Student: The target is a HigB family toxin from Pseudanabaena: MNIIFSRKLENFYANHPKSKNLLRSWSKRIQNISPKHFVELREFFQQADQVGELTVFNIGSNYRLIAQIDYESQKIIIREVLPHKEYERSKWKKQ

The starting binder is a nanobody: EVQLVESGGGVVQPGGSLRLSCVASRIIFSLLLMAWYRQTPGNQRDWLATILSSGSTFYADSVKGRFTVSRDNAKNTVYLQMNSLRPEDTALYYCRDVYHDYWGQGTLVTVSS

Predicted complex (target, then binder):
């Protein structure tokens, strides 16, 4: 599939270095598959969740990637990468 | 853990408005990826709207232009403003923390014909 807004991945792992190899691995896998619908996508990403027009990927155990997928055009649009759960808990405790 | 409590449901006439609230207790980070769903008897839950921590919003076509999702991080609350309500909007409305996969118990909306 063709990744749209791939710069969002680079911006994310610049601030979250432990995610870099995980996000690059995800990107490579996405580029090498051509699923026709969500059921086929789940054959490659068993924990993927469909939330309306959004698809939520687990990136390792600690990150989430939010995308919109156009299966007909084989485009995947990066919307947001969400931080590690423990990062958010630590941020909360500091306040 | 995280508890989600919906409120603001009630009985309203067609064309009316309601604002639903979803309050997250205990943990603020539960608002990273929040969504609203609704369910009628005998049917699966239908997705309505999603709001990200960035403030980005997404809507189902059936509610686009009528419903607005918003957030207030200081109150750990997500809102669903529902305008131009129709009888087919009658349902039990749920909020979901999609990041952690937690659901509230729901709040009932009835649009009387």

Where do they meet?

Tutor: Mainly on the target's strands, where hydrophobic Val51, Leu54, Val56, Ile66 and Leu82 lie among charged Asp49, Arg64, Arg79 and Glu80. Numbering is sequential along each chain, not an antibody scheme. Mutated residues are the binder's, and the partners I name are the target's. All structures and binding effects here come from prediction, not laboratory measurement.

Student: What about methionine in place of Leu52, aspartate in place of Ser54 and valine in place of Arg96?

Tutor: In CDR2, Leu52 rests against Glu80 and Ser54 hydrogen-bonds to it; in CDR3, Arg96 forms a salt bridge with Asp49. The predicted effect is strongly negative, with no reliable pose. Aspartate may repel Glu80, and valine cannot keep the bridge.

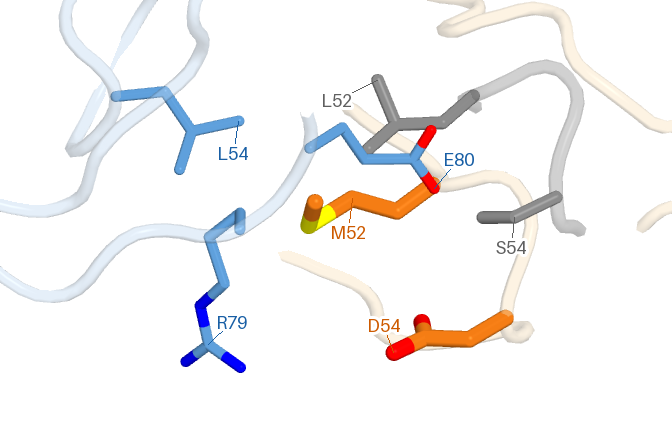
Positions 52 and 54 mutated near target Leu54, Arg79 and Glu80, with old side chains gray, new ones orange and target residues blue. Each close-up shows one of several predicted models, with close polar atoms joined by dashes; the text follows the consensus of the predictions, so the two can differ.

Student: Isoleucine in place of Thr50, arginine in place of Leu52, aspartate in place of Tyr59 and serine in place of Tyr99?

Tutor: Thr50 touches Leu54, Leu52 touches Glu80, and Tyr59 grazes Glu53. Tyr99 lies against Arg64, Leu82 and Lys85, hydrogen-bonding to the backbone of Pro83 and Lys85. This is expected to be a much weaker binder, with uncertain placement. Lost packing at 52 and 99 may contribute.

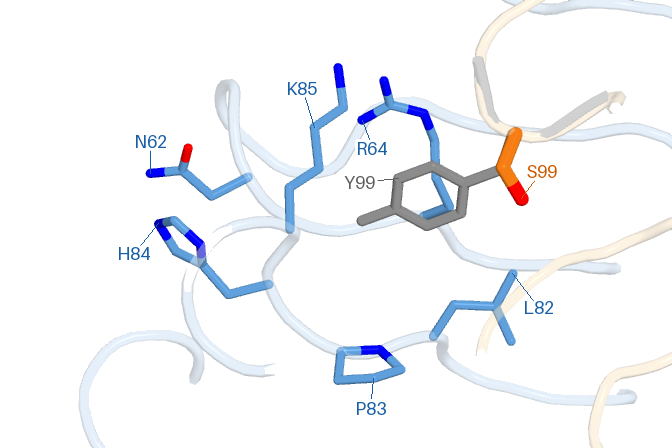
Serine in place of Tyr99, overlaid on the earlier pose near target Arg64, Leu82 and Lys85.

Student: Tryptophan in place of Phe29, histidine in place of Leu33, isoleucine in place of Leu52 and phenylalanine in place of Val98?

Tutor: In CDR1, Phe29 has no steady partner, while Leu33 covers Val56 and Ile66. Leu52 meets Glu80, and Val98 meets Val51. The predicted effect is sharply negative, and no dependable pose emerges. Polar histidine may suit that hydrophobic patch poorly.

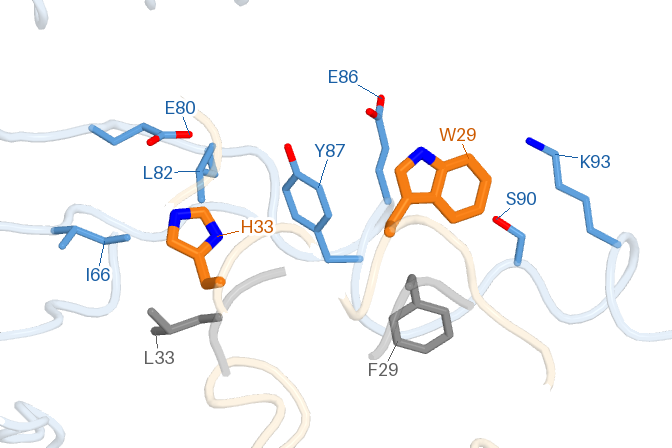
Tryptophan at 29 and histidine at 33, with target Ile66, Leu82 and Tyr87.

Student: Arginine in place of Ser53, histidine in place of Arg96 and tryptophan in place of Tyr99?

Tutor: Ser53 hydrogen-bonds to Glu80, Arg96 pairs with Asp49, and Tyr99 spans Arg64, Leu82 and Lys85. A far weaker binder is expected, without a trustworthy pose. Histidine, short and mostly neutral, probably cannot keep the salt bridge.

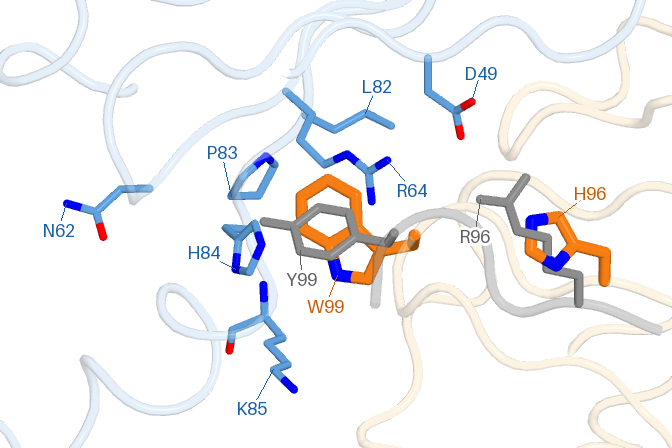
Histidine at 96 and tryptophan at 99, with target Asp49, Arg64 and Lys85.

Student: Threonine in place of Arg26?

Tutor: This CDR1 arginine makes no lasting contact. The predicted effect is negative. Threonine finds no partner either, and binder Leu33 leaves Val56, but the contacts offer no clear explanation.

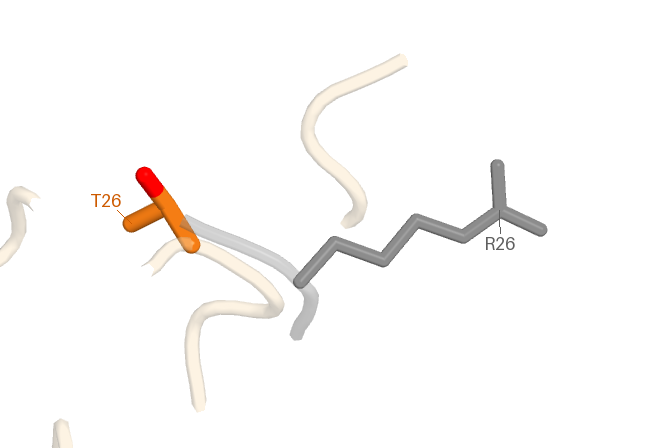
Threonine in place of Arg26, with the old binder overlaid on the new pose and no target residue close enough to draw.

Student: Leucine in place of Tyr99?

Tutor: Tyrosine has its packing and those backbone hydrogen bonds to Pro83 and Lys85. The variant is expected to be a stronger binder and becomes the working design. Leucine keeps only Arg64, and binder Leu33 leaves Val56. Fewer contacts cannot explain the gain; perhaps a smaller aliphatic group fits better.

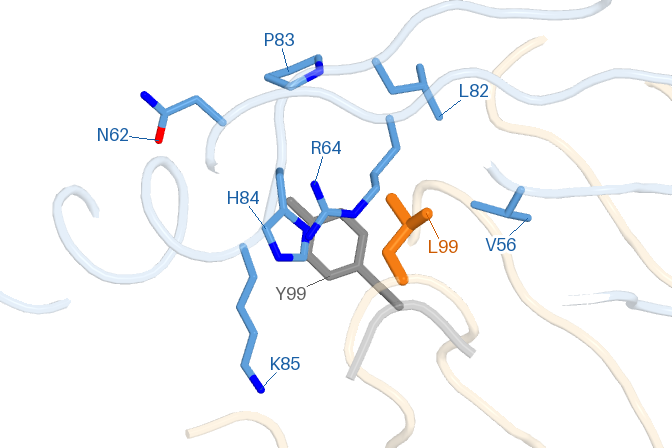
Leucine in place of Tyr99, near target Arg64, Leu82 and Lys85.

Student: Lysine in place of Leu52?

Tutor: Leucine lies against Glu80. The predicted effect is strongly negative, leaving no credible pose. Despite the neighboring acid, this spot seems to need leucine's shape and nonpolar surface more than an opposite charge.

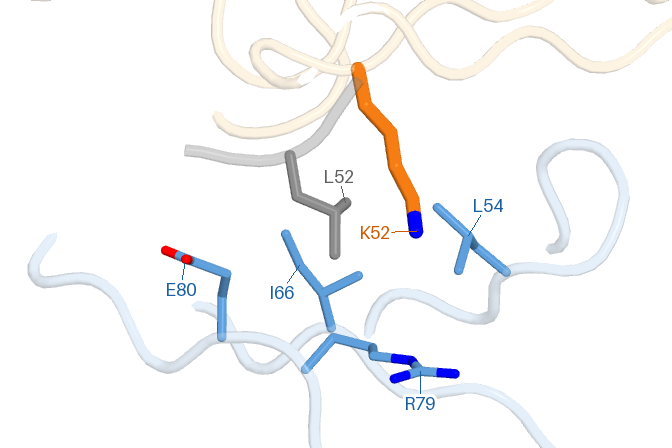
Lysine in place of Leu52, near target Leu54, Ile66, Arg79 and Glu80.

Student: Histidine in place of Ser30, lysine in place of Ser54 and histidine in place of Phe58?

Tutor: Ser30 brushes Glu88, Ser54 bonds to Glu80 through side chain and backbone, and CDR2's Phe58 covers Glu53, Leu54 and Arg79. This is expected to be a weaker binder. His30 has no steady partner, Lys54 keeps only the backbone bond, and His58 hydrogen-bonds to Glu53 but loses Arg79. Either of the latter losses could matter.

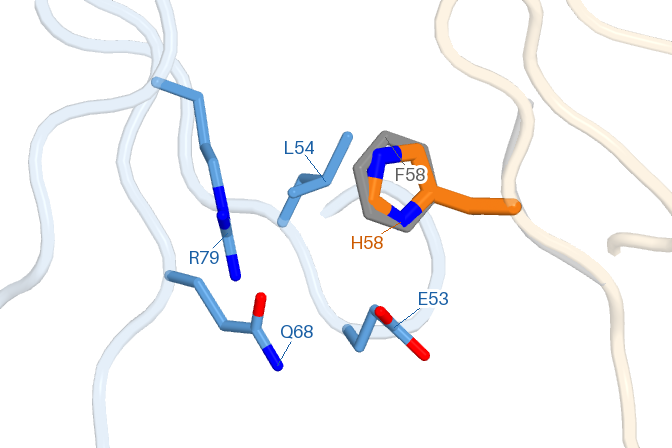
Histidine in place of Phe58, near target Glu53, Leu54 and Arg79.

Student: Serine in place of Phe58?

Tutor: The ring covers Glu53, Leu54 and Arg79. The predicted effect is large and negative. Serine merely grazes Glu53 and the binder shifts, with new hydrogen bonds elsewhere apparently failing to compensate. The ring probably anchors CDR2.

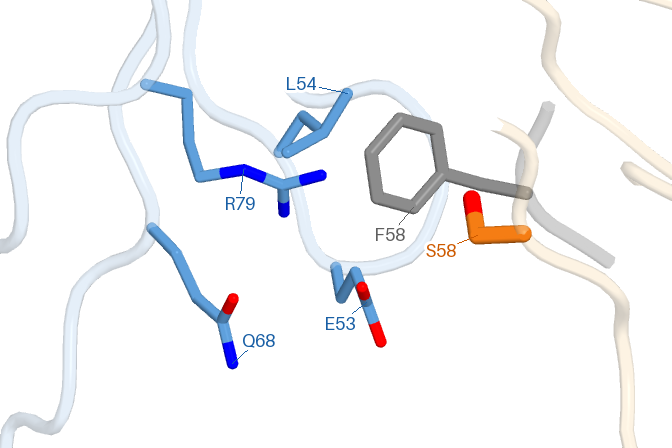
Serine in place of Phe58, near target Glu53, Leu54 and Arg79.

Student: Glutamine in place of Phe29, valine in place of Thr50, alanine in place of Ser53 and aspartate in place of His100?

Tutor: Phe29 lacks a steady partner, Thr50 touches Leu54, Ser53 bonds to Glu80, and His100 bonds to Lys85's backbone. The predicted effect is positive, and all four mutations enter the working design. Gln29 grazes Arg89, Val50 meets Val51 and Leu54, and Asp100 hydrogen-bonds to His84. Ala53 touches Leu82 and bonds to Glu80 through its own backbone. Better hydrophobic matching may help, though no mutation is isolated.

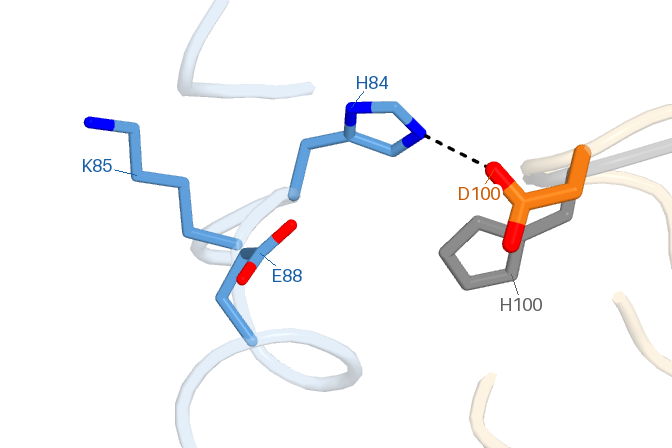
Aspartate in place of His100, near target His84, Lys85 and Glu88.

Student: Serine in place of Ala53, tyrosine in place of Phe58 and phenylalanine in place of Val98?

Tutor: Ala53 meets Glu80 and Leu82, Phe58 covers Glu53, Leu54 and Arg79, and Val98 touches Val51. A much weaker binder is expected. Ser53 trades Leu82 for another bond to Glu80, Tyr58 loses Arg79, and Phe98 reaches Asp49. The pose moves, possibly pushed by the added bulk.

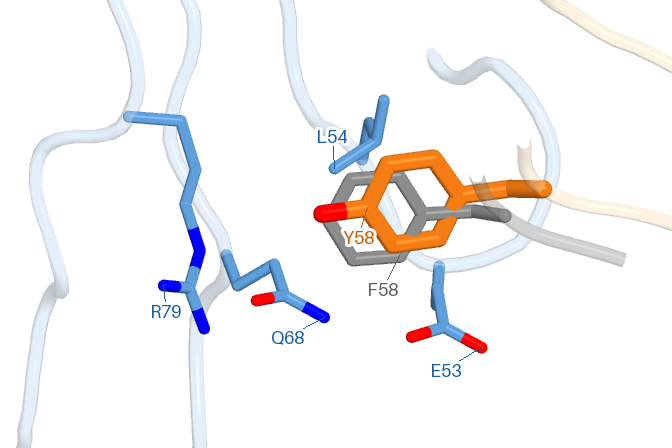
Tyrosine in place of Phe58, near target Glu53, Leu54 and Arg79.

Student: Valine in place of Leu99?

Tutor: Leucine leans on Arg64. The predicted effect is neutral, so leucine stays. Valine keeps that contact and adds a backbone hydrogen bond to it, suggesting either aliphatic side chain suffices.

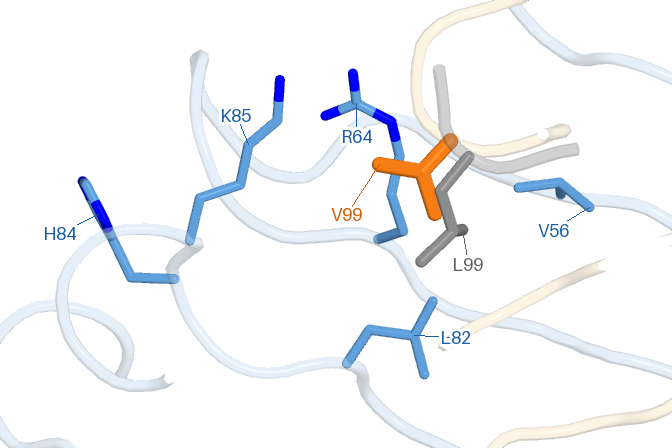
Valine in place of Leu99, near target Val56, Arg64 and Leu82.

Student: Lysine in place of Leu32, alanine in place of Val98 and phenylalanine in place of Tyr102?

Tutor: Leu32 touches Leu82, Val98 touches Val51, and Tyr102 has no steady partner. This is expected to be a stronger binder, and it becomes the working design. Lys32 keeps Leu82 and hydrogen-bonds to Pro83's backbone, Ala98 keeps Val51, and Phe102 settles against Tyr87 and Arg89. Binder Ile27 and Asp100 also reach Tyr87, so the broader interface may explain the shared gain.

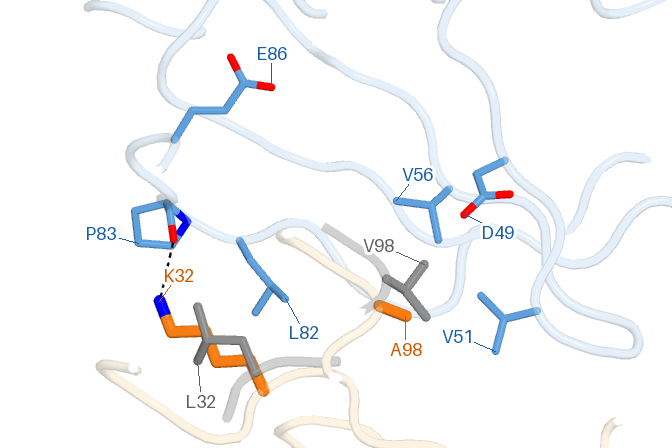
Lysine at 32 and alanine at 98, with target Val51, Leu82 and Pro83.

Student: Glycine in place of Leu99?

Tutor: Leucine now touches Arg64 and His84. The predicted effect is strongly negative. Glycine offers only a backbone bond to Arg64, and binder Asp100 loses its bond to Tyr87. Lost packing and a floppier CDR3 are plausible causes.

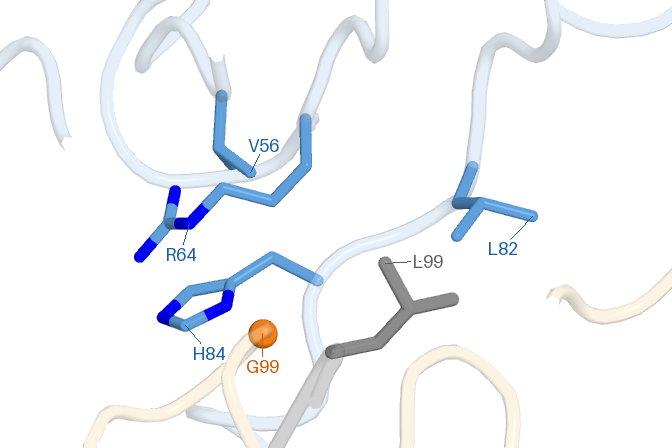
Glycine in place of Leu99, near target Arg64, Leu82 and His84.

Student: Tyrosine in place of Leu33, tyrosine in place of Arg96 and glutamate in place of Ala98?

Tutor: Leu33 meets Ile66, Arg96 pairs with Asp49, and Ala98 meets Val51. A far weaker binder is expected, with no settled pose. Removing arginine while adding an acid near Asp49 may turn attraction into repulsion.

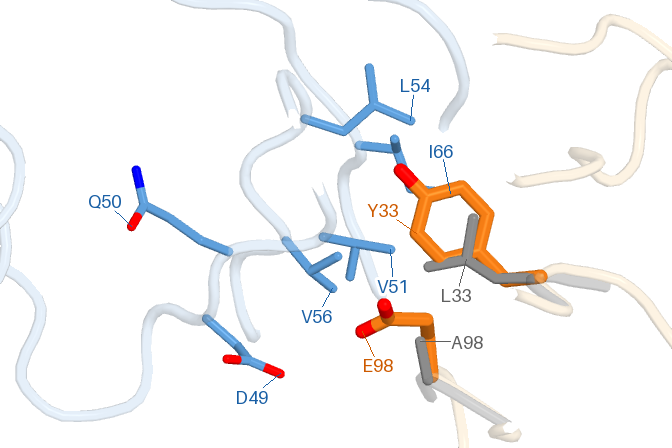
Tyrosine at 33 and glutamate at 98, overlaid on the earlier pose near target Asp49, Val51 and Ile66.

Student: Phenylalanine in place of Val50, glutamate in place of Leu52, tyrosine in place of Ala53 and tryptophan in place of Leu99?

Tutor: Val50 touches Val51; Leu52, Leu54 and Glu80; Ala53, Glu80 and Leu82; and Leu99, Arg64 and His84. The predicted effect is heavily negative, and placement is unreliable. The rings may crowd the interface while glutamate repels Glu80.

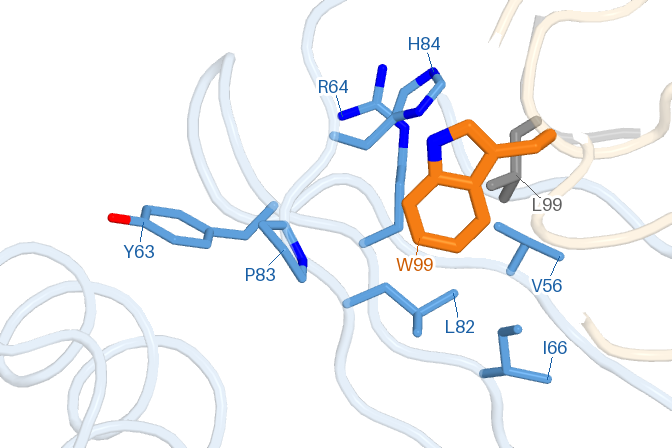
Tryptophan in place of Leu99, overlaid on the earlier pose near target Arg64, Leu82 and His84.

Student: Methionine in place of Leu33?

Tutor: Leucine rests on Ile66. Predicted binding is essentially unchanged, so leucine stays. Methionine also reaches Val51, Leu54 and Val56, but binder Ala98 loses Val51, so packing may simply be redistributed.

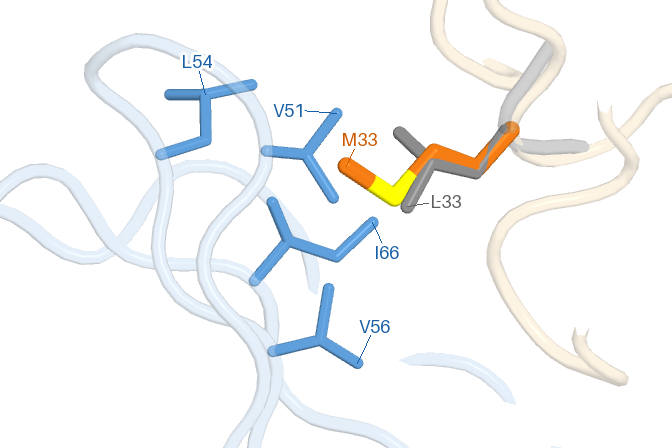
Methionine in place of Leu33, near target Val51, Leu54, Val56 and Ile66.

Student: Isoleucine in place of each of Lys32, Leu33 and Phe58?

Tutor: Lys32 engages Leu82 and Pro83, Leu33 meets Ile66, and Phe58 covers Glu53, Leu54 and Arg79. This is expected to be a much weaker binder. Ile33 adds Leu82, but Ile32 loses the Pro83 bond and Ile58 keeps only Leu54. Hydrophobicity alone seems no substitute for that bond and ring.

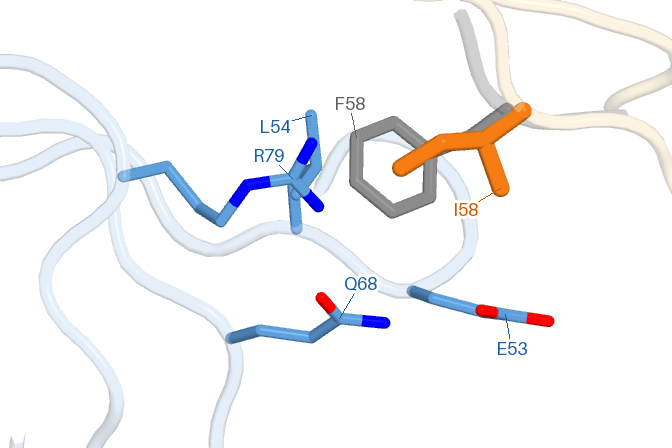
Isoleucine in place of Phe58, near target Glu53, Leu54 and Arg79.

Student: Tyrosine in place of Leu52, histidine in place of Phe58, glutamine in place of Arg96 and methionine in place of Phe102?

Tutor: Leu52 touches Leu54 and Glu80, Phe58 covers its usual patch, Arg96 pairs with Asp49, and Phe102 meets Tyr87 and Arg89. The predicted effect is strongly negative, with no convincing pose, probably because several anchors change together.

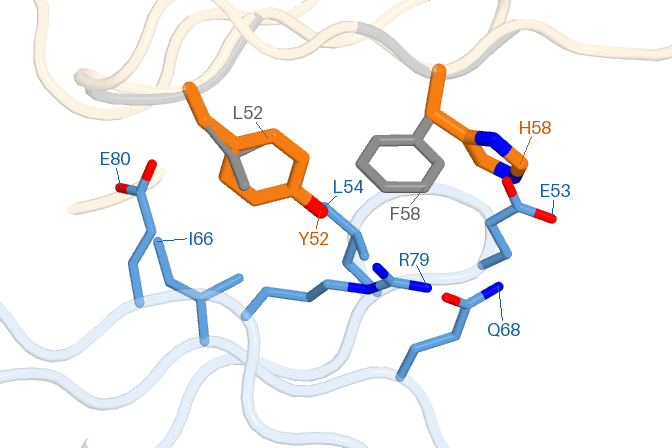
Tyrosine at 52 and histidine at 58, overlaid on the earlier pose near target Leu54, Arg79 and Glu80.

Student: Which design is best overall?

Tutor: The one carrying Gln29, Lys32, Val50, Ala53, Ala98, Leu99, Asp100 and Phe102. It is expected to be a far stronger binder than the start, with a confidently predicted interface: EVQLVESGGGVVQPGGSLRLSCVASRIIQSLKLMAWYRQTPGNQRDWLAVILASGSTFYADSVKGRFTVSRDNAKNTVYLQMNSLRPEDTALYYCRDALDDFWGQGTLVTVSS

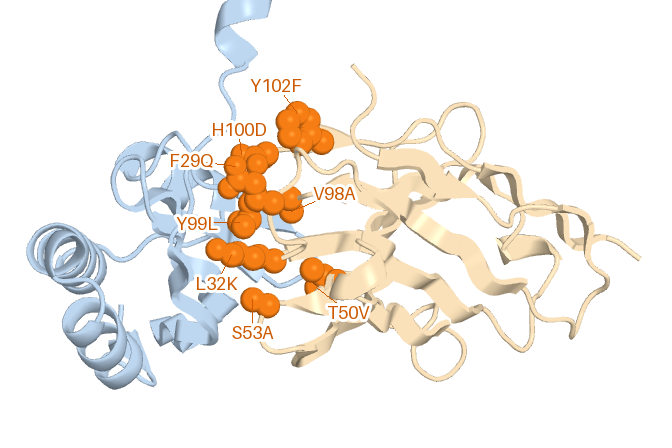
The final complex, target pale blue and binder pale orange, with side chains differing from the start as orange spheres.

Student: What does this target want?

Tutor: The predictions favor phenylalanine at binder 58 over Leu54 and Arg79, leucine at 52 beside Glu80, leucine or valine at 99 against Arg64, and leucine or methionine at 33 over Ile66. Framework Trp47 stays on Val51, untested.

Evidence from combined mutations is less certain. It favors small nonpolar residues at 50, 53 and 98, and phenylalanine at 102 against Tyr87. It also supports polar links from binder Arg96 to Asp49, Ser54 to Glu80, Lys32 to Pro83 and Asp100 to His84.

The predictions disfavor lysine at 52, serine at 58, glycine at 99 and threonine at 26, and probably extra bulk at 50, 53 or 98 and acids facing Asp49 or Glu80. Extra contacts alone do not ensure better predicted binding.